# Fitting a minibinder to a Microdochium cupin

The starting design is a helical minibinder of 63 residues that rests its last helix and tail against the target, with an earlier loop making a second attachment. The target is a Cupin 2 conserved barrel domain-containing protein from Microdochium, or possibly one domain of it.

Target sequence: MSAPSLPAPQCVLSQNILPAPTCQNEPVVETTTQVLSVIDIPGLGGKVRRATVANTTVPANNDSALDTRANPGSGIVHPNGATVYYLDLAPRSSTPMHRTVSVDYLVVLDGSPTLVTPMGDFSVVDGEAKYTETVDTVIPRGSTVVQRGQLHAWQNRTDEWVRMVVVVVDAEPQFVEADGMRLELGEIWL

Starting binder: MSKRKLTAEQERELARLLEEGDFSESFEALFRAAGRAFGDPDLANDPVFRRNVRDFALRMAFS

Computed backbone of the complex, before any changes:
């Protein structure tokens, strides 16, 4: 019997209500709770799910409406900004090995995922991985993780659902030197 | 020719399909829907098209 999925996460939104009332020089603050919409990531059998909190510029603009779109049009790496979301992994599930041009800050809220990264003879040729080994790093609940644009896959090797909160920040690309050429470490999905 | 990237118009249409449809089970239904939307159902069997569509869907969904 598989474990039930986690309940939809909640987001508490606290913001100024503008303009301030005519007899005051400070705005009223409104604090509300929203249940976020959980969606399945396409093609992964309903085993990888996300719930978007917000998309923001850097620096952020508190005068505009909060952008909570699950699909902001530019993808998960928001140009000159950040995307914040929850990521859920079903028992015994995996993401593809991939890279985005971003720095990602994660906190493990439920369960214990495994981070899978290349080791040694790992290469990518024409969008296909040519590698012999990977390294597994088991991440305990409560841990922070910083991903600096590295190839990785997330796996849940347990019988319980994993939940992480993720902040994906747009980053400048890294480069490697190969045969006297500078090659950009761009987005890739293996 | 088969190595061409998706056009901006094709990407907008794919984004619309992803927003309106449920493709959670597998990419196969998405490939077929995209082929139909682009007016060429045989694209669903083209490896380059399938790779481009899969990569787009994943880019839109997570890092």
């Amino acid at each position: 019997m598989s474990a039930p999925s986690l309940p939809a996460p909640q987001c508490v939104l606290s913001q100024n209500i503008l303009p301030a009332p005519t007899c005051q020089n400070e705005p009223v603050v409104e604090t509300t709770t929203q249940v976020l919409s959980v969606i399945d990531i396409p093609g992964l059998g309903g085993k990888v799910r996300r719930a978007t909190v917000a998309n923001t510029t850097v620096p952020a603009n508190n005068d505009s409406a909060l952008d909570t779109r699950a699909n902001p049009g530019s993808g998960i790496v928001h140009p000159n900004g950040a995307t914040v979301y929850y990521l859920d992994l079903a028992p015994r599930s995996s993401t593809p090995m991939h890279r985005t041009v971003s720095v990602d800050y994660l906190v493990v809220l439920d369960g214990s995922p495994t981070l899978v990264t290349p080791m040694g003879d790992f290469s990518v040729v024409d969008g296909e991985a040519k590698y012999t080994e990977t390294v597994d790093t088991v991440i305990p609940r409560g841990s922070t993780v910083v991903q600096r644009g590295q190839l990785h896959a997330w796996q849940n090797r347990t019988d319980e659902w994993v939940r992480m909160v993720v902040v994906v920040v747009d980053a400048e690309p890294q480069f490697v030197e190969a045969d006297g050429m500078r090659l950009e470490l761009g987005e890739i999905w293996l | 020719m088969s190595k061409r990237k998706l056009t901006a118009e094709q990407e907008r249409e794919l984004a619309r399909l992803l927003e309106e449809g449920d493709f959670s089970e597998s990419f196969e239904a998405l490939f077929r829907a995209a082929g139909r939307a682009f007016g060429d159902p045989d694209l669903a069997n083209d490896p380059v098209f399938r790779r481009n569509v899969r990569d787009f869907a994943l880019r839109m969904a997570f890092s």

Binder residues L18, F23, S24, E25 and F27 meet the target loop running from D40 to G46. The binder's fourth helix lies along target E187, W189 and L190, and its tail, F62 and S63, reaches target Y85, H98 and V168. All structures and binding changes here are computational predictions, not experimental observations. Each trial mutates the parent sequence, meaning the best design so far.

## The fourth helix, tail and early loop

Q: What do R54S+L58F+S63E do to the starting design?

A: Predicted affinity decreases sharply, and the mutations are dropped. In the parent sequence, R54 hydrogen-bonds to the backbone of target W189 and L190, L58 touches target P96 and W189, and S63 rests on target V168. The mutant cannot be placed reliably, so its contacts offer no explanation.

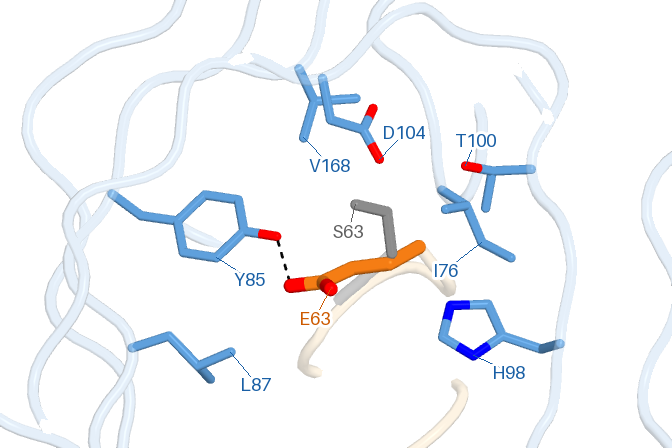
S63E near target Y85, H98, D104 and V168, with the old side chain gray, the new one orange and target residues blue. Dashes in these pictures mark polar contacts in a single prediction; the text follows the consensus of the predictions, so the two can differ.

Q: How does S26H+L58M+R59Y fare?

A: This trial is predicted to weaken binding and is not kept. The binder sits differently: H26 grazes target L190, and M58 retains target W189 but loses P96. Y59 has no stable partner, whereas R59 forms a salt bridge with target E187 and a backbone hydrogen bond with target I76. Losing that charge pair may contribute.

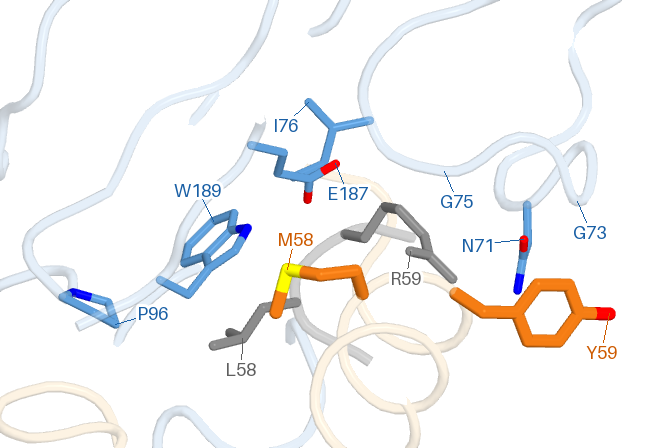
L58M+R59Y with target I76, P96, E187 and W189.

Q: What about S24H+S26R in the binder's early loop?

A: The pair is predicted to diminish binding greatly, so the parent sequence stands. H24 keeps backbone hydrogen bonds to target L44 and G45 but loses G46, while R26, like serine, only brushes target G43. The tail also rearranges, and binder S63 loses its bond to target H98. Larger side chains may disturb the close approach of the two backbones.

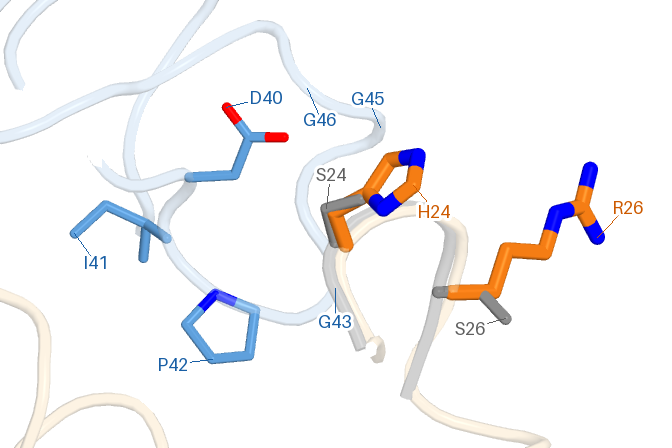
S24H+S26R beside target D40, G43, G45 and G46.

Q: What follows from R59K+M60Q+S63A?

A: Predicted affinity increases, and this becomes the parent sequence. K59 preserves the salt bridge to target E187 and adds packing against target G75 and W189. Q60 hydrogen-bonds to the backbone of target G73 and G75, where methionine only packs. Glycine leaves its backbone accessible, which plausibly suits an amide side chain.

A63 retains the backbone bonds to target Y85 and H98 and also touches target T100. The binder's first helix gains contact with target N71, although its early loop gives up some backbone bonds. No single mutation can be credited.

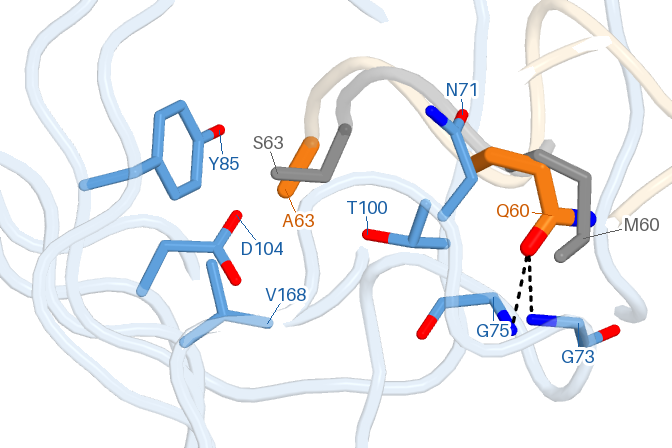
M60Q+S63A with target G73, G75, Y85, T100 and V168.

## The first two helices and the tail

Q: Where does L18E+F27V lead?

A: It is predicted to weaken binding severely and is discarded. In the parent sequence, L18 lies against target P42 and N71, and F27 against target P42 and G43. Adding a charge and removing an aromatic ring could spoil the nonpolar cover over that proline, but there is no dependable model of the mutant complex to check.

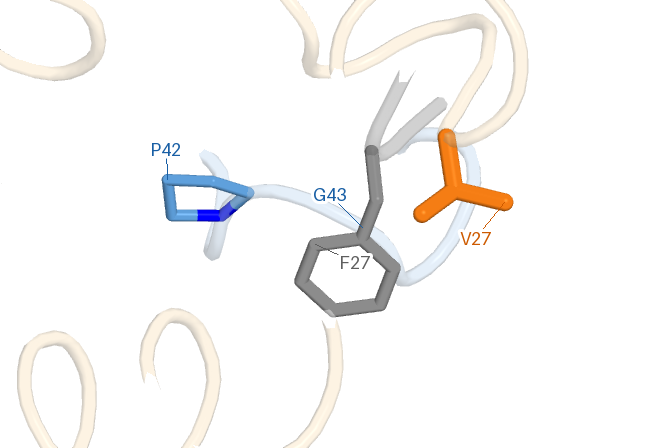
F27V next to target P42 and G43.

Q: What happens with F27L+A63K?

A: Predicted affinity decreases steeply, and neither mutation is retained. L27 still touches target P42 and G43. K63, however, lies against target P72 and I76, without alanine's backbone bonds to target Y85 and H98, and the first helix loses target N71. A long, charged side chain may not fit where alanine sits, though F27L could also contribute.

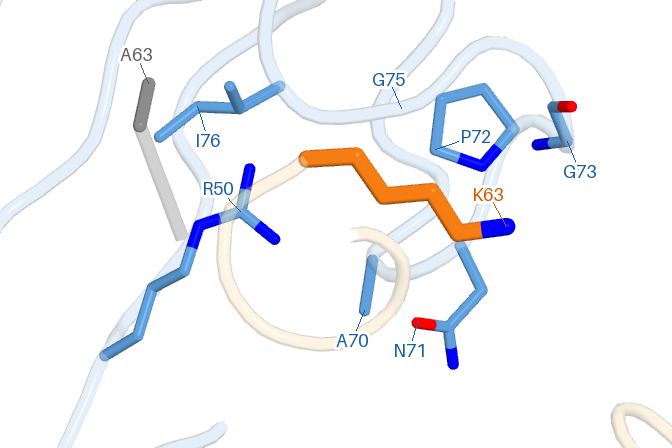
A63K near target P72 and I76, with the old binder overlaid on the new pose.

Q: How does the design respond to L18Q+F23V?

A: These mutations are predicted to diminish binding and are left behind. Q18 keeps target P42 but loses N71, while V23 retains the backbone bond to target G43 and adds contact with P42. Binder E19, F56 and A57 lose their contacts with target N71, G73 and P42, respectively. Those losses may outweigh new packing elsewhere.

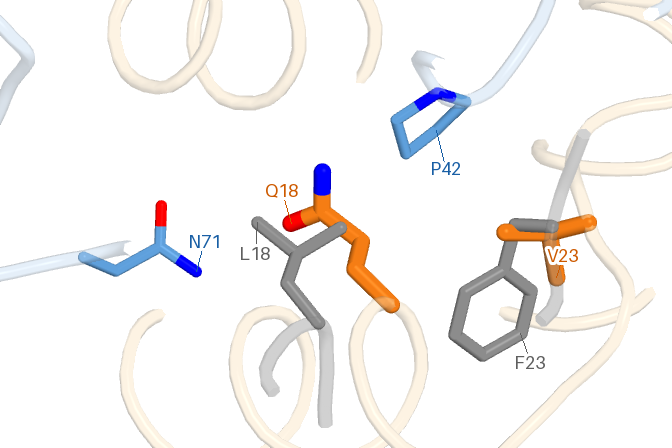
L18Q+F23V alongside target P42 and N71.

Q: What is the effect of A15V+F62I?

A: The pair is predicted to strengthen binding and joins the parent sequence. V15 packs against target N71, which alanine scarcely reaches. I62 keeps phenylalanine's contacts with target I41, L87, T95 and H98, but gives up Y85 and P96.

Binder S24 also regains its backbone bond to target G46, Q60 touches target N71, and A63 trades target T100 for I76. Slightly more bulk on the helix and less in the tail may let the binder settle better, although the two effects are not separated.

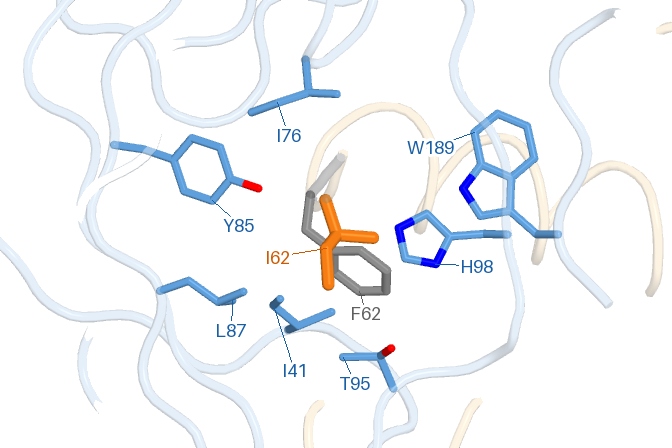
F62I among target I41, Y85, L87, T95 and H98.

## The terminal residue and its surroundings

Q: What comes of F27D+R54W+A63G?

A: Predicted affinity decreases greatly, so the parent sequence is unchanged. The binder adopts another pose, with D27 leaving target P42 for a salt bridge to target K47, and W54 leaving target W189 and L190 for a patch around L44 and V48. G63 bonds to the backbone of target I76 instead of to Y85, H98 and H152. The new contacts apparently fail to replace the old.

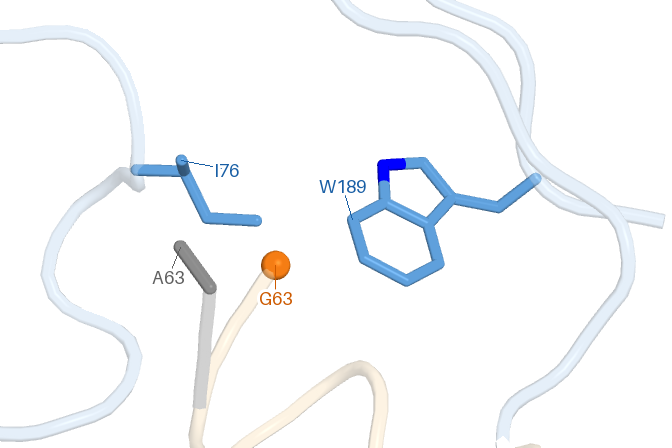
A63G near target I76 and W189, with the old binder superimposed on the new pose.

Q: What does Q10H+D42A+A63S change?

A: Predicted affinity stays about the same, and the parent sequence remains. Binder positions 10 and 42 have no lasting target contact before or after. S63 keeps alanine's backbone bonds and adds hydrogen bonds to target Y85 and D104. The cost of removing water from its hydroxyl may offset those additions.

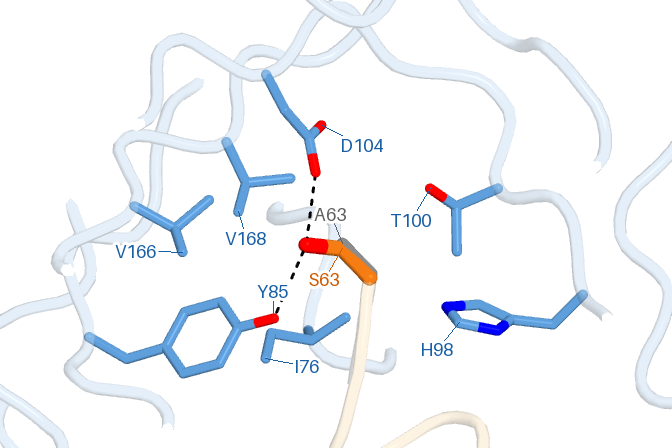
A63S with target Y85, H98, T100 and D104.

Q: And E13Q+A63S?

A: Predicted binding is again essentially unchanged, and alanine stays. Neither E13 nor Q13 in the binder engages the target steadily, and S63 again bonds to target Y85 and D104. Together, these two trials suggest that serine and alanine suit this site about equally.

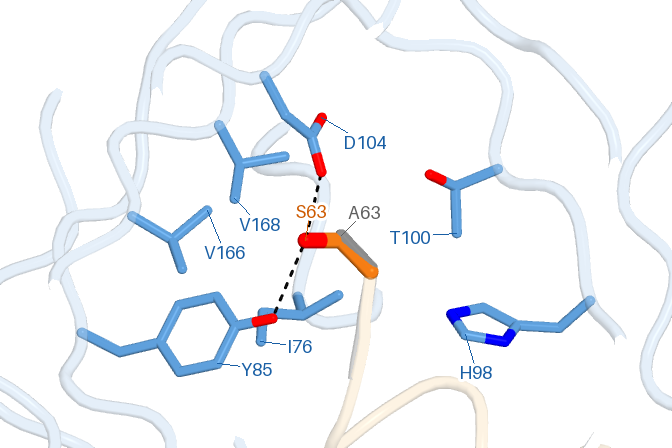
A63S beside target Y85, D104 and V168.

Q: How does I62L+A63R turn out?

A: It is predicted to diminish binding sharply and is set aside. L62 exchanges target L87 for P96. R63 touches target Y85 but loses the backbone bonds to Y85, H98 and H152, along with packing against target I76 and V168. As with lysine, a long, charged residue seems to unseat the terminus, though I62L may share responsibility.

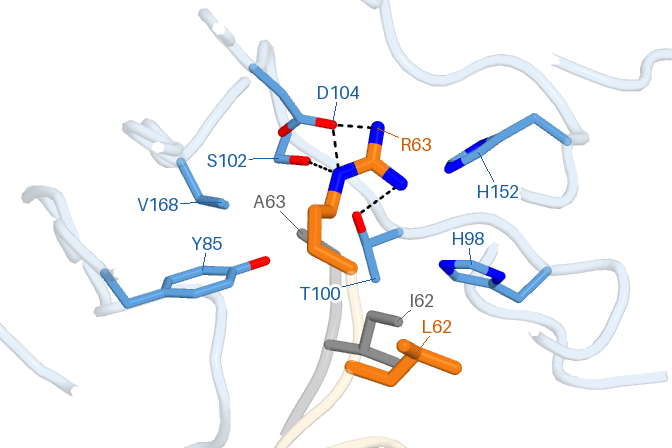
I62L+A63R among target Y85, H98, D104 and H152.

Q: What results from L18Y+S26T+A63Y?

A: Predicted affinity decreases markedly, and the parent sequence holds. There, L18 rests on target P42, S26 skims target G43, and A63 fits against target I76 and V168. Tyrosine might crowd either packing site, but the mutant's placement is too uncertain to tell.

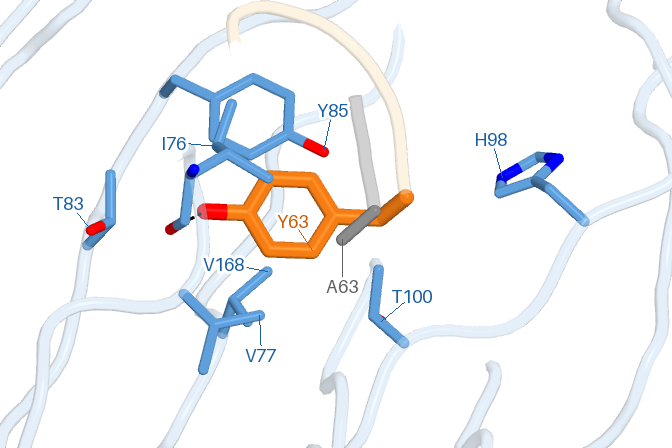
A63Y with target I76, Y85, H98 and V168.

## Contacts along the target's backbone

Q: What does F23M+E25R do?

A: This trial is predicted to weaken binding greatly and is not carried forward. M23 loses the backbone bond to target G43 and only grazes P42, while binder position 25 remains marginal. Binder S24 loses its backbone bonds to target L44 and G45. The loop appears to slip, which may outweigh any relief from separating binder D22 and the similarly charged target D40.

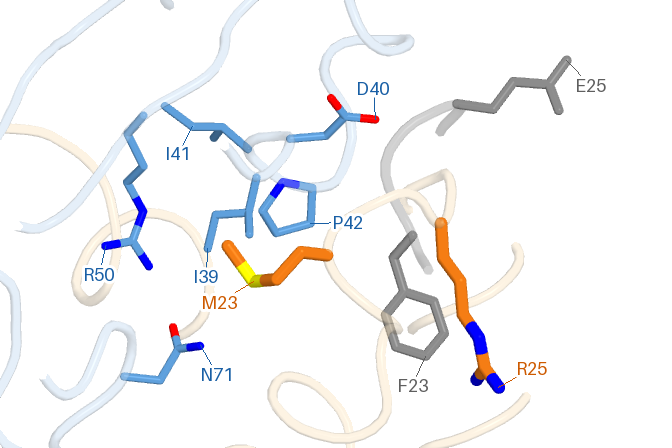
F23M+E25R near target D40, I41 and P42, with the old binder laid over the new pose.

Q: How does R54A+Q60E+I62L compare with the parent sequence?

A: Predicted affinity decreases sharply, and the mutations are rejected. A54 loses arginine's hydrogen bonds to the backbone of target W189 and L190. E60 still bonds to target G73 and G75 in the model, losing target N71 but gaining a backbone bond to target R50. L62 keeps isoleucine's partners, and binder S24 loses its backbone bond to target G43. The missing arginine and a negative charge beside target backbone are both plausible causes, neither isolated.

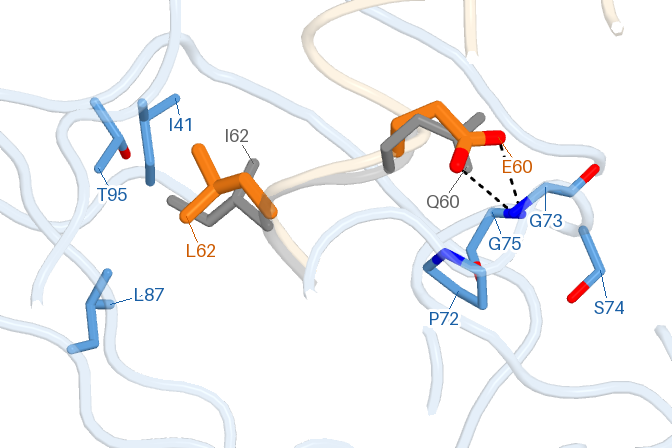
Q60E+I62L with target I41, G73, G75, L87 and T95.

## What the target wants

The best design carries A15V+R59K+M60Q+F62I+S63A, which together are predicted to boost binding greatly over the start.

Final binder: MSKRKLTAEQERELVRLLEEGDFSESFEALFRAAGRAFGDPDLANDPVFRRNVRDFALKQAIA

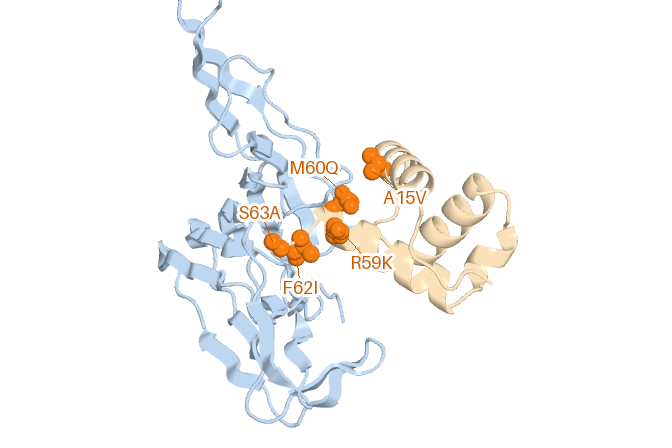
The whole final complex, with the target pale blue, the binder pale orange and side chains that differ from the start as orange spheres.

The predictions favor a compact binder tail. Isoleucine at 62 packs against target I41, L87, T95 and H98, and alanine or serine at 63 lets the backbone bond to target Y85, H98 and H152. On the fourth helix, they favor R54 for the target's terminal backbone, L58 against target W189, a positive residue at 59 for target E187, and a neutral amide at 60 for target G73 and G75.

Across the rest of the binder, they favor V15 against target N71, nonpolar L18 and F27 around target P42, and an F23 and S24 loop paired with the target backbone from G43 to G46. Because the mutations come in groups, these individual preferences remain inferences. The predictions argue against bulk or charge at binder position 63, polar replacements at 18 or 27, removal of R54, and changes that pull the early loop away from the target's backbone.